The target is a MORN repeat-containing protein from Nostocales.

Target sequence: MRVSFDDLDYSDYHVYTYEDQPFTGIAYDNLSNGQLVAEDSYVEGVQEGISREWYPSGALHYEVYYKSGALHGLCKEWYENGLLKSEYSYEFGIIVTRKSFSEDGNLIEKYQIKDSDSNFEVLNKFRSLQGN

Starting nanobody, numbered sequentially along the chain: QVQLQESGGGLVQAGGSLRLSCAASGYRGGLVLMGWYRQAPGKEREFVAAITQGGLTVYADSVKGRFTISRDNAKNTVYLQMNSLKPEDTAVYYCAAYGPFSEKNPYWGQGTQVTVSS

A model of the two together, with the target as the first chain:
């Protein structure tokens, strides 16, 4: 099922509904001129799977993945000219790795989460929930 | 510019309850993780609780069963319900929030004082 995001309702803080049922499908958002700018995937009212946004020019801006309502997996962002801007690896909405690139395609930053980061404790708390 | 505004701190008797709130403004799009940290005088800031955009929660062992984190994604607001408060819960409580693709993660609030008297 594919519906406008404006037709979704929000019930129970974390659950989107369509016609009073938890929504499963794709929600889209358009500019006033009808141009697609966002598509988000839902399962039982919670974001699950791929989400995309586009620049007003129609170029892909970013592509991200959700698992149970949190960014999870490899997520990419592009410059409007189509060159890769960044790659993020997420778990539970926490950045595990990042690479960032200039508009000329040169690597300008690499990041890897370390056990000294405050987010490492939070990441491990989430990981232990899934291990059991 | 992202701003986090905390409220709900104060003085309470041991065994009492408080509810903290933190509203995020100035961020376009969803915050992927929100949470609470606290810092007592002379101690390092420590994790309290976190909640994902989809509602998955984790807690520090010292507060599990007493504190409940929740969020309202439509208002970009996170809450911390603190029950059965103890003097050792006395601290400045900081809201933390994470945006996707942000080099400034986490965004921090200014802190709100919680004081638990015996």
């Amino acid at each position: 099922m594919r519906v406008s995001f404006d037709d979704l309702d929000y019930s129970d803080y974390h659950v989107y509904t369509y016609e009073d049922q938890p929504f499963t499908g794709i929600a889209y958002d358009n500019l006033s001129n009808g141009q697609l700018v966002a598509e988000d995937s839902y399962v039982e009212g919670v974001q699950e799977g791929i989400s995309r946004e586009w620049y007003p020019s129609g170029a892909l801006h970013y592509e991200v993945y959700y698992k149970s309502g949190a960014l999870h997996g490899l997520c990419k962002e592009w410059y409007e000219n189509g060159l890769l801007k960044s790659e993020y690896s997420y778990e539970f909405g926490i950045i595990v790795t990042r690479k960032s690139f200039s508009e000329d395609g040169n690597l300008i930053e690499k990041y890897q989460i370390k056990d000294s980061d405050s987010n490492f404790e939070v990441l491990n708390k989430f990981r232990s929930l899934q291990g059991n | 510019q992202v701003q986090l505004q905390e409220s709900g701190g104060g003085l309470v008797q041991a065994g009492g309850s408080l509810r903290l709130s933190c509203a995020a403004s100035g961020y376009r799009g969803g915050l992927v993780l929100m949470g609470w940290y606290r810092q007592a005088p002379g101690k390092e800031r420590e994790f309290v609780a976190a909640i994902t955009q989809g509602g998955l929660t984790v807690y520090a062992d010292s507060v599990k069963g007493r504190f409940t984190i929740s969020r309202d994604n439509a208002k970009n607001t996170v809450y911390l319900q603190m029950n059965s408060l103890k003097p050792e819960d006395t601290a400045v409580y900081y809201c933390a929030a994470y945006g996707p693709f942000s080099e400034k993660n986490p965004y921090w609030g200014q802190g709100t004082q919680v004081t638990v008297s015996s």

All structures and outcomes here are computed, so treat them as plausible predictions that no experiment has checked.

Q: What does Q53N, in the binder's CDR2, do?

A: The modelled interface deteriorates. Gln53 only grazes the target's His14, Gln47, Tyr66 and Gly69, while the shorter Asn hydrogen-bonds to Gln47 and rests against Gly69. These contacts do not explain the setback, and the starting design remains the baseline.

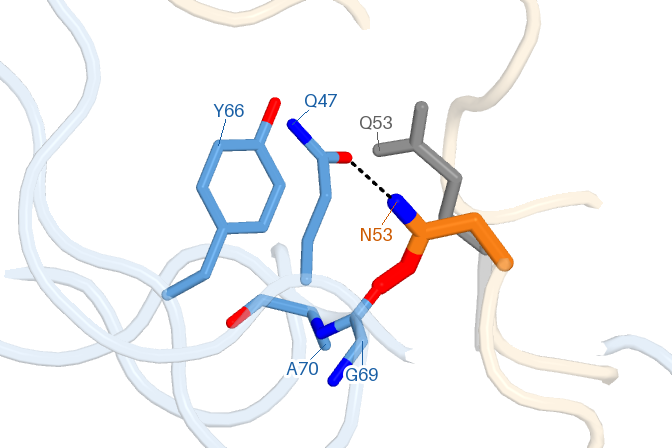
Q53N, with the old side chain in gray, the new one in orange, and target Gln47, Tyr66, Gly69 and Ala70 in blue. Each close-up shows one of several predicted models, with close polar atoms joined by dashes; the text follows the consensus of the predictions, so the two can differ.

Q: How does G54Y/G55S/Y98N, spanning CDR2 and CDR3, fare?

A: It makes the modelled interface deteriorate. Tyr54 reaches target Tyr16, Val46 and Gln47 but loses glycine's backbone hydrogen bond with Gly69, and Ser55 adds little. Asn98 bonds to the target's Gly93 backbone in place of Asn119, and binder Phe101 leaves target Cys75. No single mutation can be blamed.

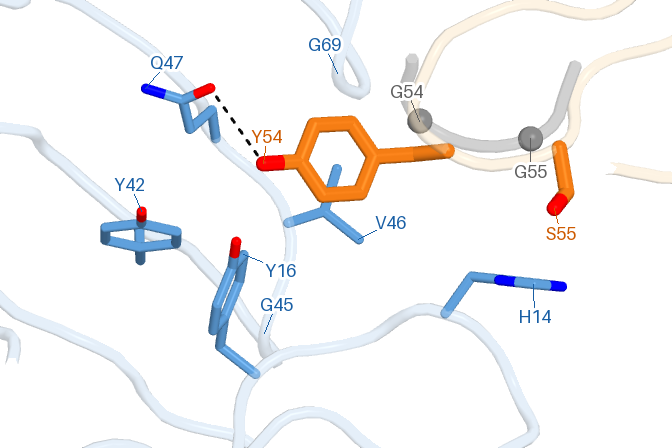
G54Y/G55S near target His14, Tyr16, Val46, Gln47 and Gly69.

Q: What follows from T57A in CDR2?

A: The modelled interface is essentially unchanged, so the baseline stays. Thr57 merely brushes target Phe126 and Leu129, and Ala still brushes Leu129, suggesting that this side chain contributes little.

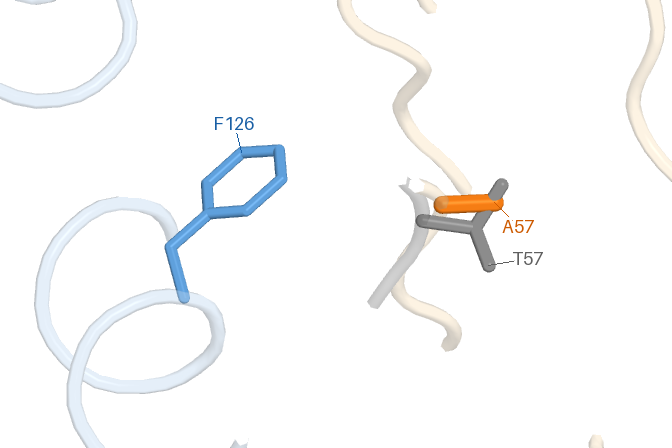
T57A beside target Phe126.

Q: What about L33V/Q53L/Y98N, one mutation in each CDR?

A: The modelled interface deteriorates. Shortening Leu33 trades the target's hydrophobic Ile94 and Phe126 for Gly93, a plausible cost. Leu53 meets target Gly69 and Asn98 keeps a hydrogen bond to target Asn119, but binder Gly54 loses its backbone bond. The individual effects cannot be separated.

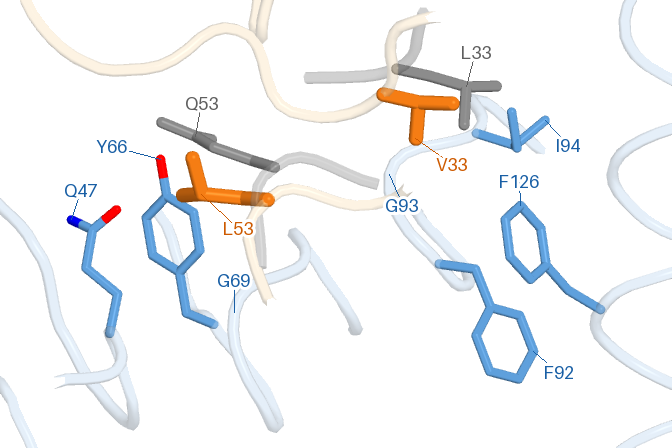
L33V/Q53L with target Gly69, Gly93, Ile94 and Phe126.

Q: What happens with T52N in CDR2?

A: The modelled interface improves, and this variant becomes the baseline. Thr52 lies against target Ala70 and Phe126. Asn keeps Phe126 and hydrogen-bonds to the target's Phe92 backbone, probably helped by its longer reach. Binder Tyr37 and Tyr98 gain bonds to the target backbone at Ser118 and Asn119, although Tyr98's earlier bond and that of Gly54 drop out.

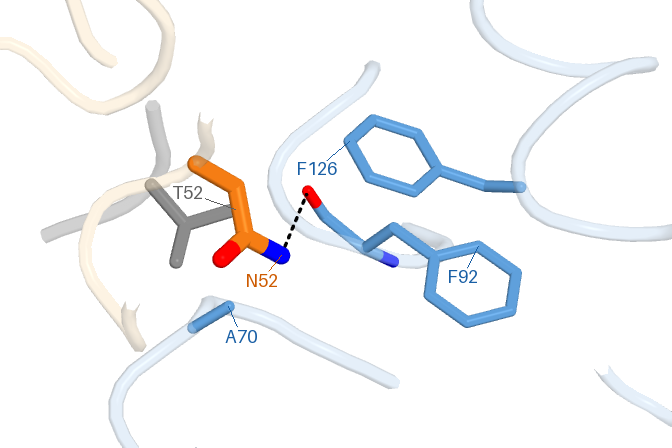
T52N among target Ala70, Phe92 and Phe126.

Q: How does the CDR3 charge reversal E103R turn out?

A: The modelled interface deteriorates sharply. Glu103 forms a salt bridge with target Arg98 and lies against Ile95 and Tyr111. Arg finds another salt bridge, to target Glu109, but brings a positive charge close to Arg98. That repulsion and the lost pairing likely outweigh the gain.

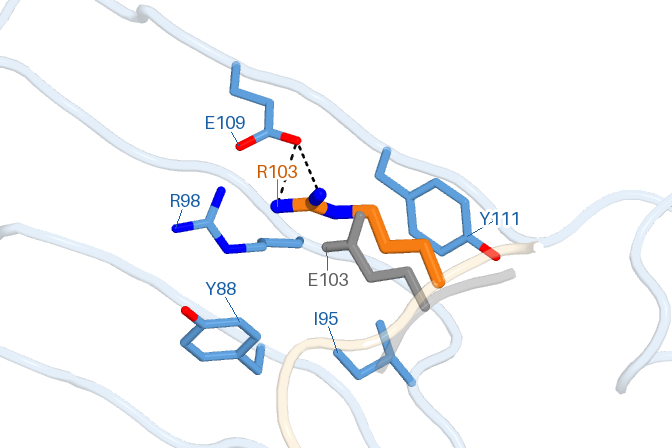
E103R with target Ile95, Arg98, Glu109 and Tyr111.

Q: What is the effect of V58Y in CDR2?

A: This variant's modelled interface deteriorates. Val58 nestles against Lys125, Phe126 and Leu129 on a target helix. Tyr contacts Glu121, Val122 and Lys125 instead, hydrogen-bonding to Glu121, and binder Asp61 loses its salt bridge to Lys125. The ring seems too large for valine's place.

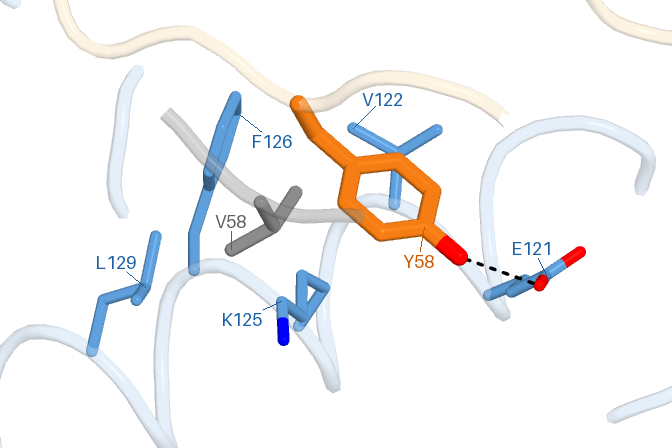
V58Y alongside target Glu121, Val122, Lys125, Phe126 and Leu129.

Q: What does S102K do in CDR3?

A: It improves the modelled interface and joins T52N in the baseline. Both Ser and Lys only skim target Ile95, so direct contacts offer no explanation. Nearby, binder Lys104 gains a backbone hydrogen bond to target Tyr111 while binder Glu103 loses one to target Asn119, which may reflect a shift of the loop.

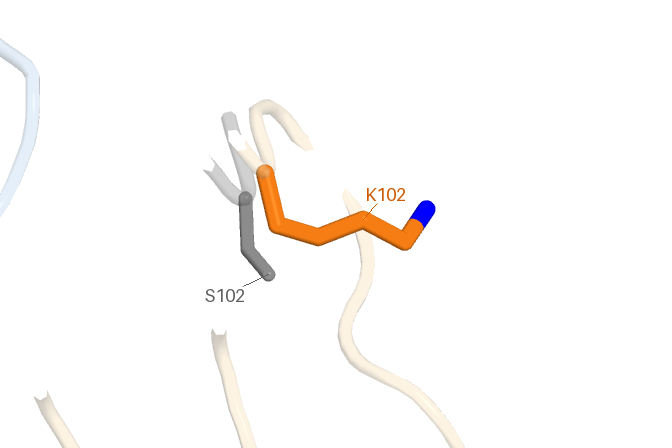
S102K, with no target residue close enough to draw.

Q: How does G54N in CDR2 fare?

A: The modelled interface deteriorates severely. In this baseline, Gly54 again shares a backbone hydrogen bond with target Gly69. Asn replaces it with a bond to the target's Ser68 backbone. Glycine may allow a close approach or loop shape that a side chain disturbs.

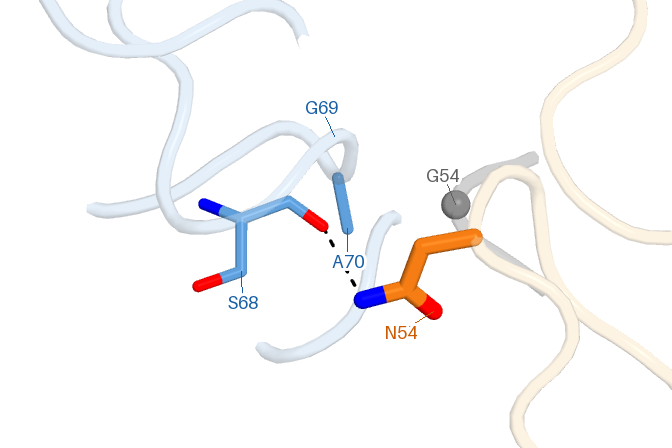
G54N beside target Ser68, Gly69 and Ala70.

Q: What does E103R do now that the binder carries Lys102?

A: Once more, the modelled interface deteriorates sharply. Arg keeps the contacts with target Ile95 and Tyr111 and pairs with Glu109, yet it again replaces attraction to Arg98 with a like charge. With the neighbouring contacts preserved, charge is the likeliest cause.

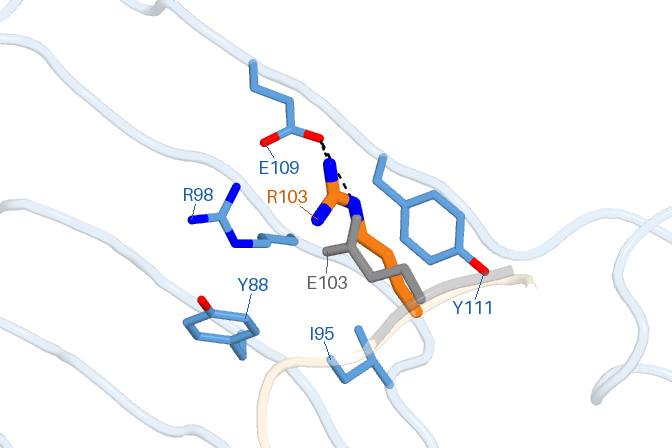
E103R among target Tyr88, Ile95, Arg98, Glu109 and Tyr111.

Q: What comes of Y98Q/G99L/K102S, all in CDR3?

A: Together they make the modelled interface deteriorate. Gln98 lacks tyrosine's hydrogen bond to the target's Asn119 backbone, and Leu99 hardly reaches target Tyr90. Ser102 gains a backbone bond to target Tyr88 but undoes an earlier favorable mutation. Binder Leu33 and Ala50 also lose target Val122, so the cost may be shared.

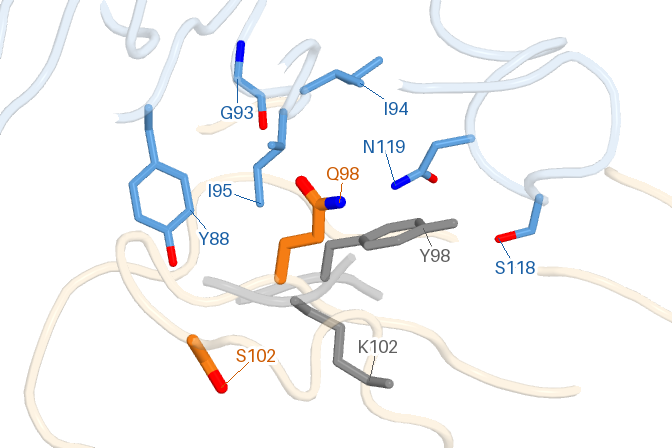
Y98Q/K102S with target Tyr88, Ile95 and Asn119.

Q: And V32L/Q53D/K102S, across the three CDRs?

A: The modelled interface deteriorates. Leu32 sits more closely against target Leu71, Tyr90 and Gly93, Asp53 bonds to the Leu71 backbone, and Ser102 stays peripheral. However, the binder's Asp61 salt bridge and hydrogen bonds from Lys104 and Asn105 disappear. These distant losses may outweigh the local gains.

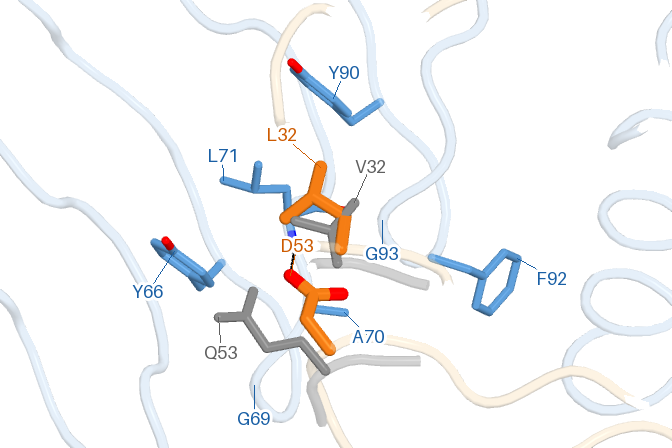
V32L/Q53D near target Ala70, Leu71, Tyr90 and Gly93.

Q: What happens with A50G/L56F/P106L, in CDR2 and CDR3?

A: The modelled interface deteriorates greatly, and the binder cannot be placed reliably. In the baseline, Ala50 touches target Val122, Leu56 fits against target Phe92, Phe126 and Leu129, and Pro106 grazes target Ser118. Disrupted hydrophobic packing is plausible, but there are no trustworthy new contacts to confirm it.

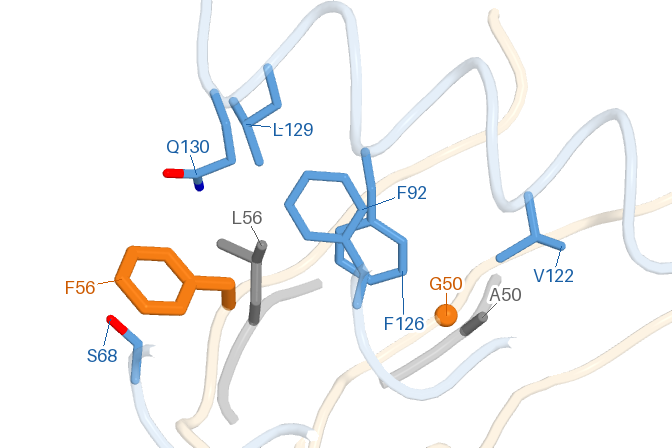
A50G/L56F with target Phe92, Val122, Phe126 and Leu129.

Q: How does G54F/L56Y/K102E, in the same two loops, turn out?

A: Here too the modelled interface deteriorates greatly, leaving the binder's position uncertain. Aromatic rings replace Gly54, which bonds to target Gly69, and Leu56, which fits the hydrophobic patch around target Phe126. The charge at binder position 102 also flips, and any of these changes could contribute.

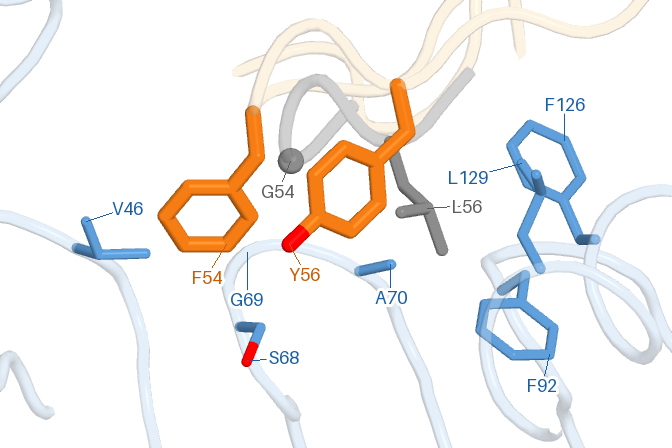
G54F/L56Y with target Gly69, Phe92, Phe126 and Leu129.

Q: What does Y98L/E103S/N105D do in CDR3?

A: The modelled interface deteriorates markedly. Leu98 still touches target Asn119 but makes no hydrogen bond, and Asp105 loses asparagine's bond to target Ser118. Ser103 hydrogen-bonds to target Arg98 but cannot form a salt bridge. Giving up these polar links together probably explains the result.

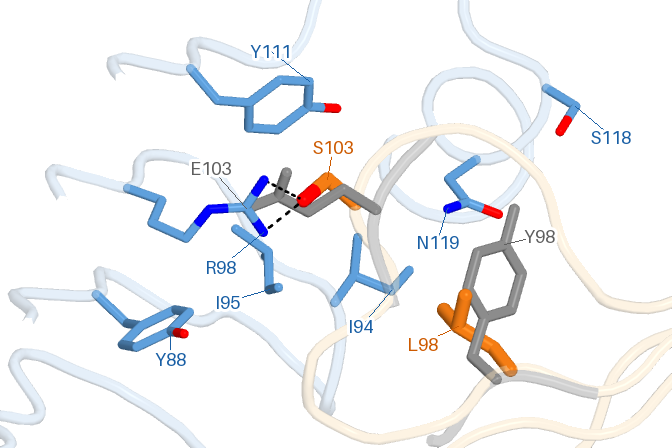
Y98L/E103S near target Arg98, Tyr111, Ser118 and Asn119.

Q: What is the effect of K104S in CDR3?

A: The modelled interface holds about level, and the baseline keeps Lys104. Ser loses the bond to target Tyr111 but preserves the contact with Asp117 and the backbone pairing with Ser118. Much of this position's contribution seems to come from its main chain.

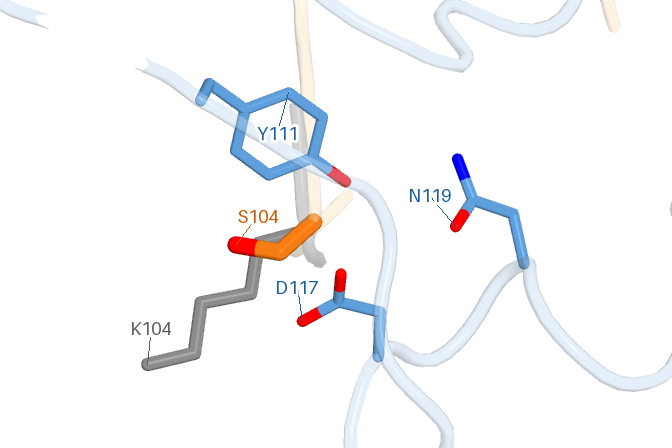
K104S beside target Tyr111, Asp117 and Asn119.

Q: What about G30I/G55L/P100L, one mutation in each CDR?

A: The modelled interface improves, and all three enter the baseline. Neither glycine has a steady contact, whereas Ile30 brushes target Tyr16 and Leu55 leans on target His14. Leu100 exchanges proline's backbone bond to target Tyr90 for contact with Tyr62 and Leu71. Binder Gln53 also gains a hydrogen bond to target Gln47. Added nonpolar contact probably helps, though no mutation can take sole credit.

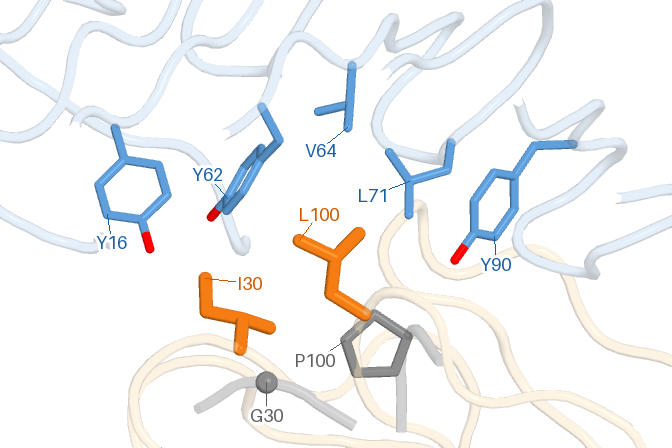
G30I/P100L with target Tyr16, Tyr62, Leu71 and Tyr90.

Q: What follows from L55Y in CDR2?

A: The modelled interface is about the same, so Leu55 stays. Tyr keeps the contact with target His14 and hydrogen-bonds to it and to Tyr10, while binder Asn73 loses its contact with Tyr10. The gains and losses may cancel.

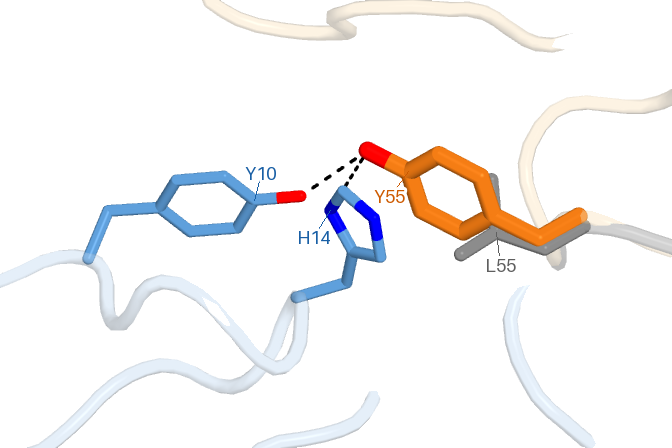
L55Y beside target Tyr10 and His14.

The best design overall carries G30I/T52N/G55L/P100L/S102K. Its modelled interface improves greatly on the starting one and is predicted with confidence.

Final sequence: QVQLQESGGGLVQAGGSLRLSCAASGYRGILVLMGWYRQAPGKEREFVAAINQGLLTVYADSVKGRFTISRDNAKNTVYLQMNSLKPEDTAVYYCAAYGLFKEKNPYWGQGTQVTVSS

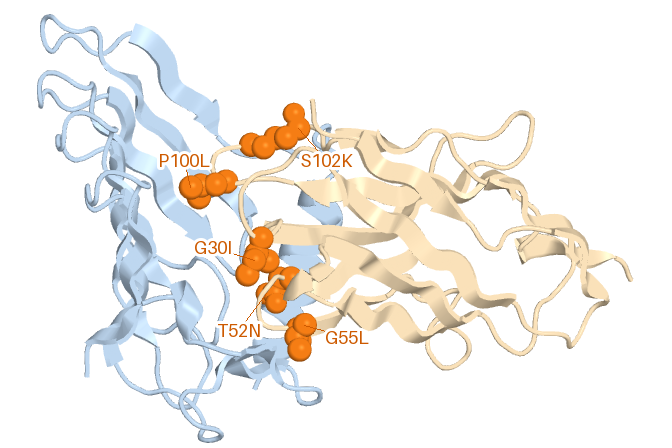
The final complex, with the target in pale blue, the binder in pale orange, and side chains that differ from the start as orange spheres.

Against this target, the predictions favor aliphatic side chains at binder positions 33, 56 and 58, gathered around target Phe126, with Asn52 bonding to the target backbone nearby. In CDR3, they favor hydrophobic Leu100 and Phe101 over the target strands around Tyr62, an acidic Glu103 facing target Arg98, and Tyr98 against target Asn119. Lys102 is also preferred to Ser, for reasons the contacts leave unclear. The framework takes part too, with Tyr37 bonding to target Ser118, Phe47 against the helix, and Asp61 paired with target Lys125.

The predictions also favor keeping binder Gly54 for its backbone bond to target Gly69, while binder positions 55, 57 and 104 tolerate some variation. They argue against a positive charge at 103, a side chain at 54 and an aromatic ring at 58. Less certainly, because these come only in combined variants, they disfavor an aromatic ring at 56 and any of the tried replacements for Tyr98.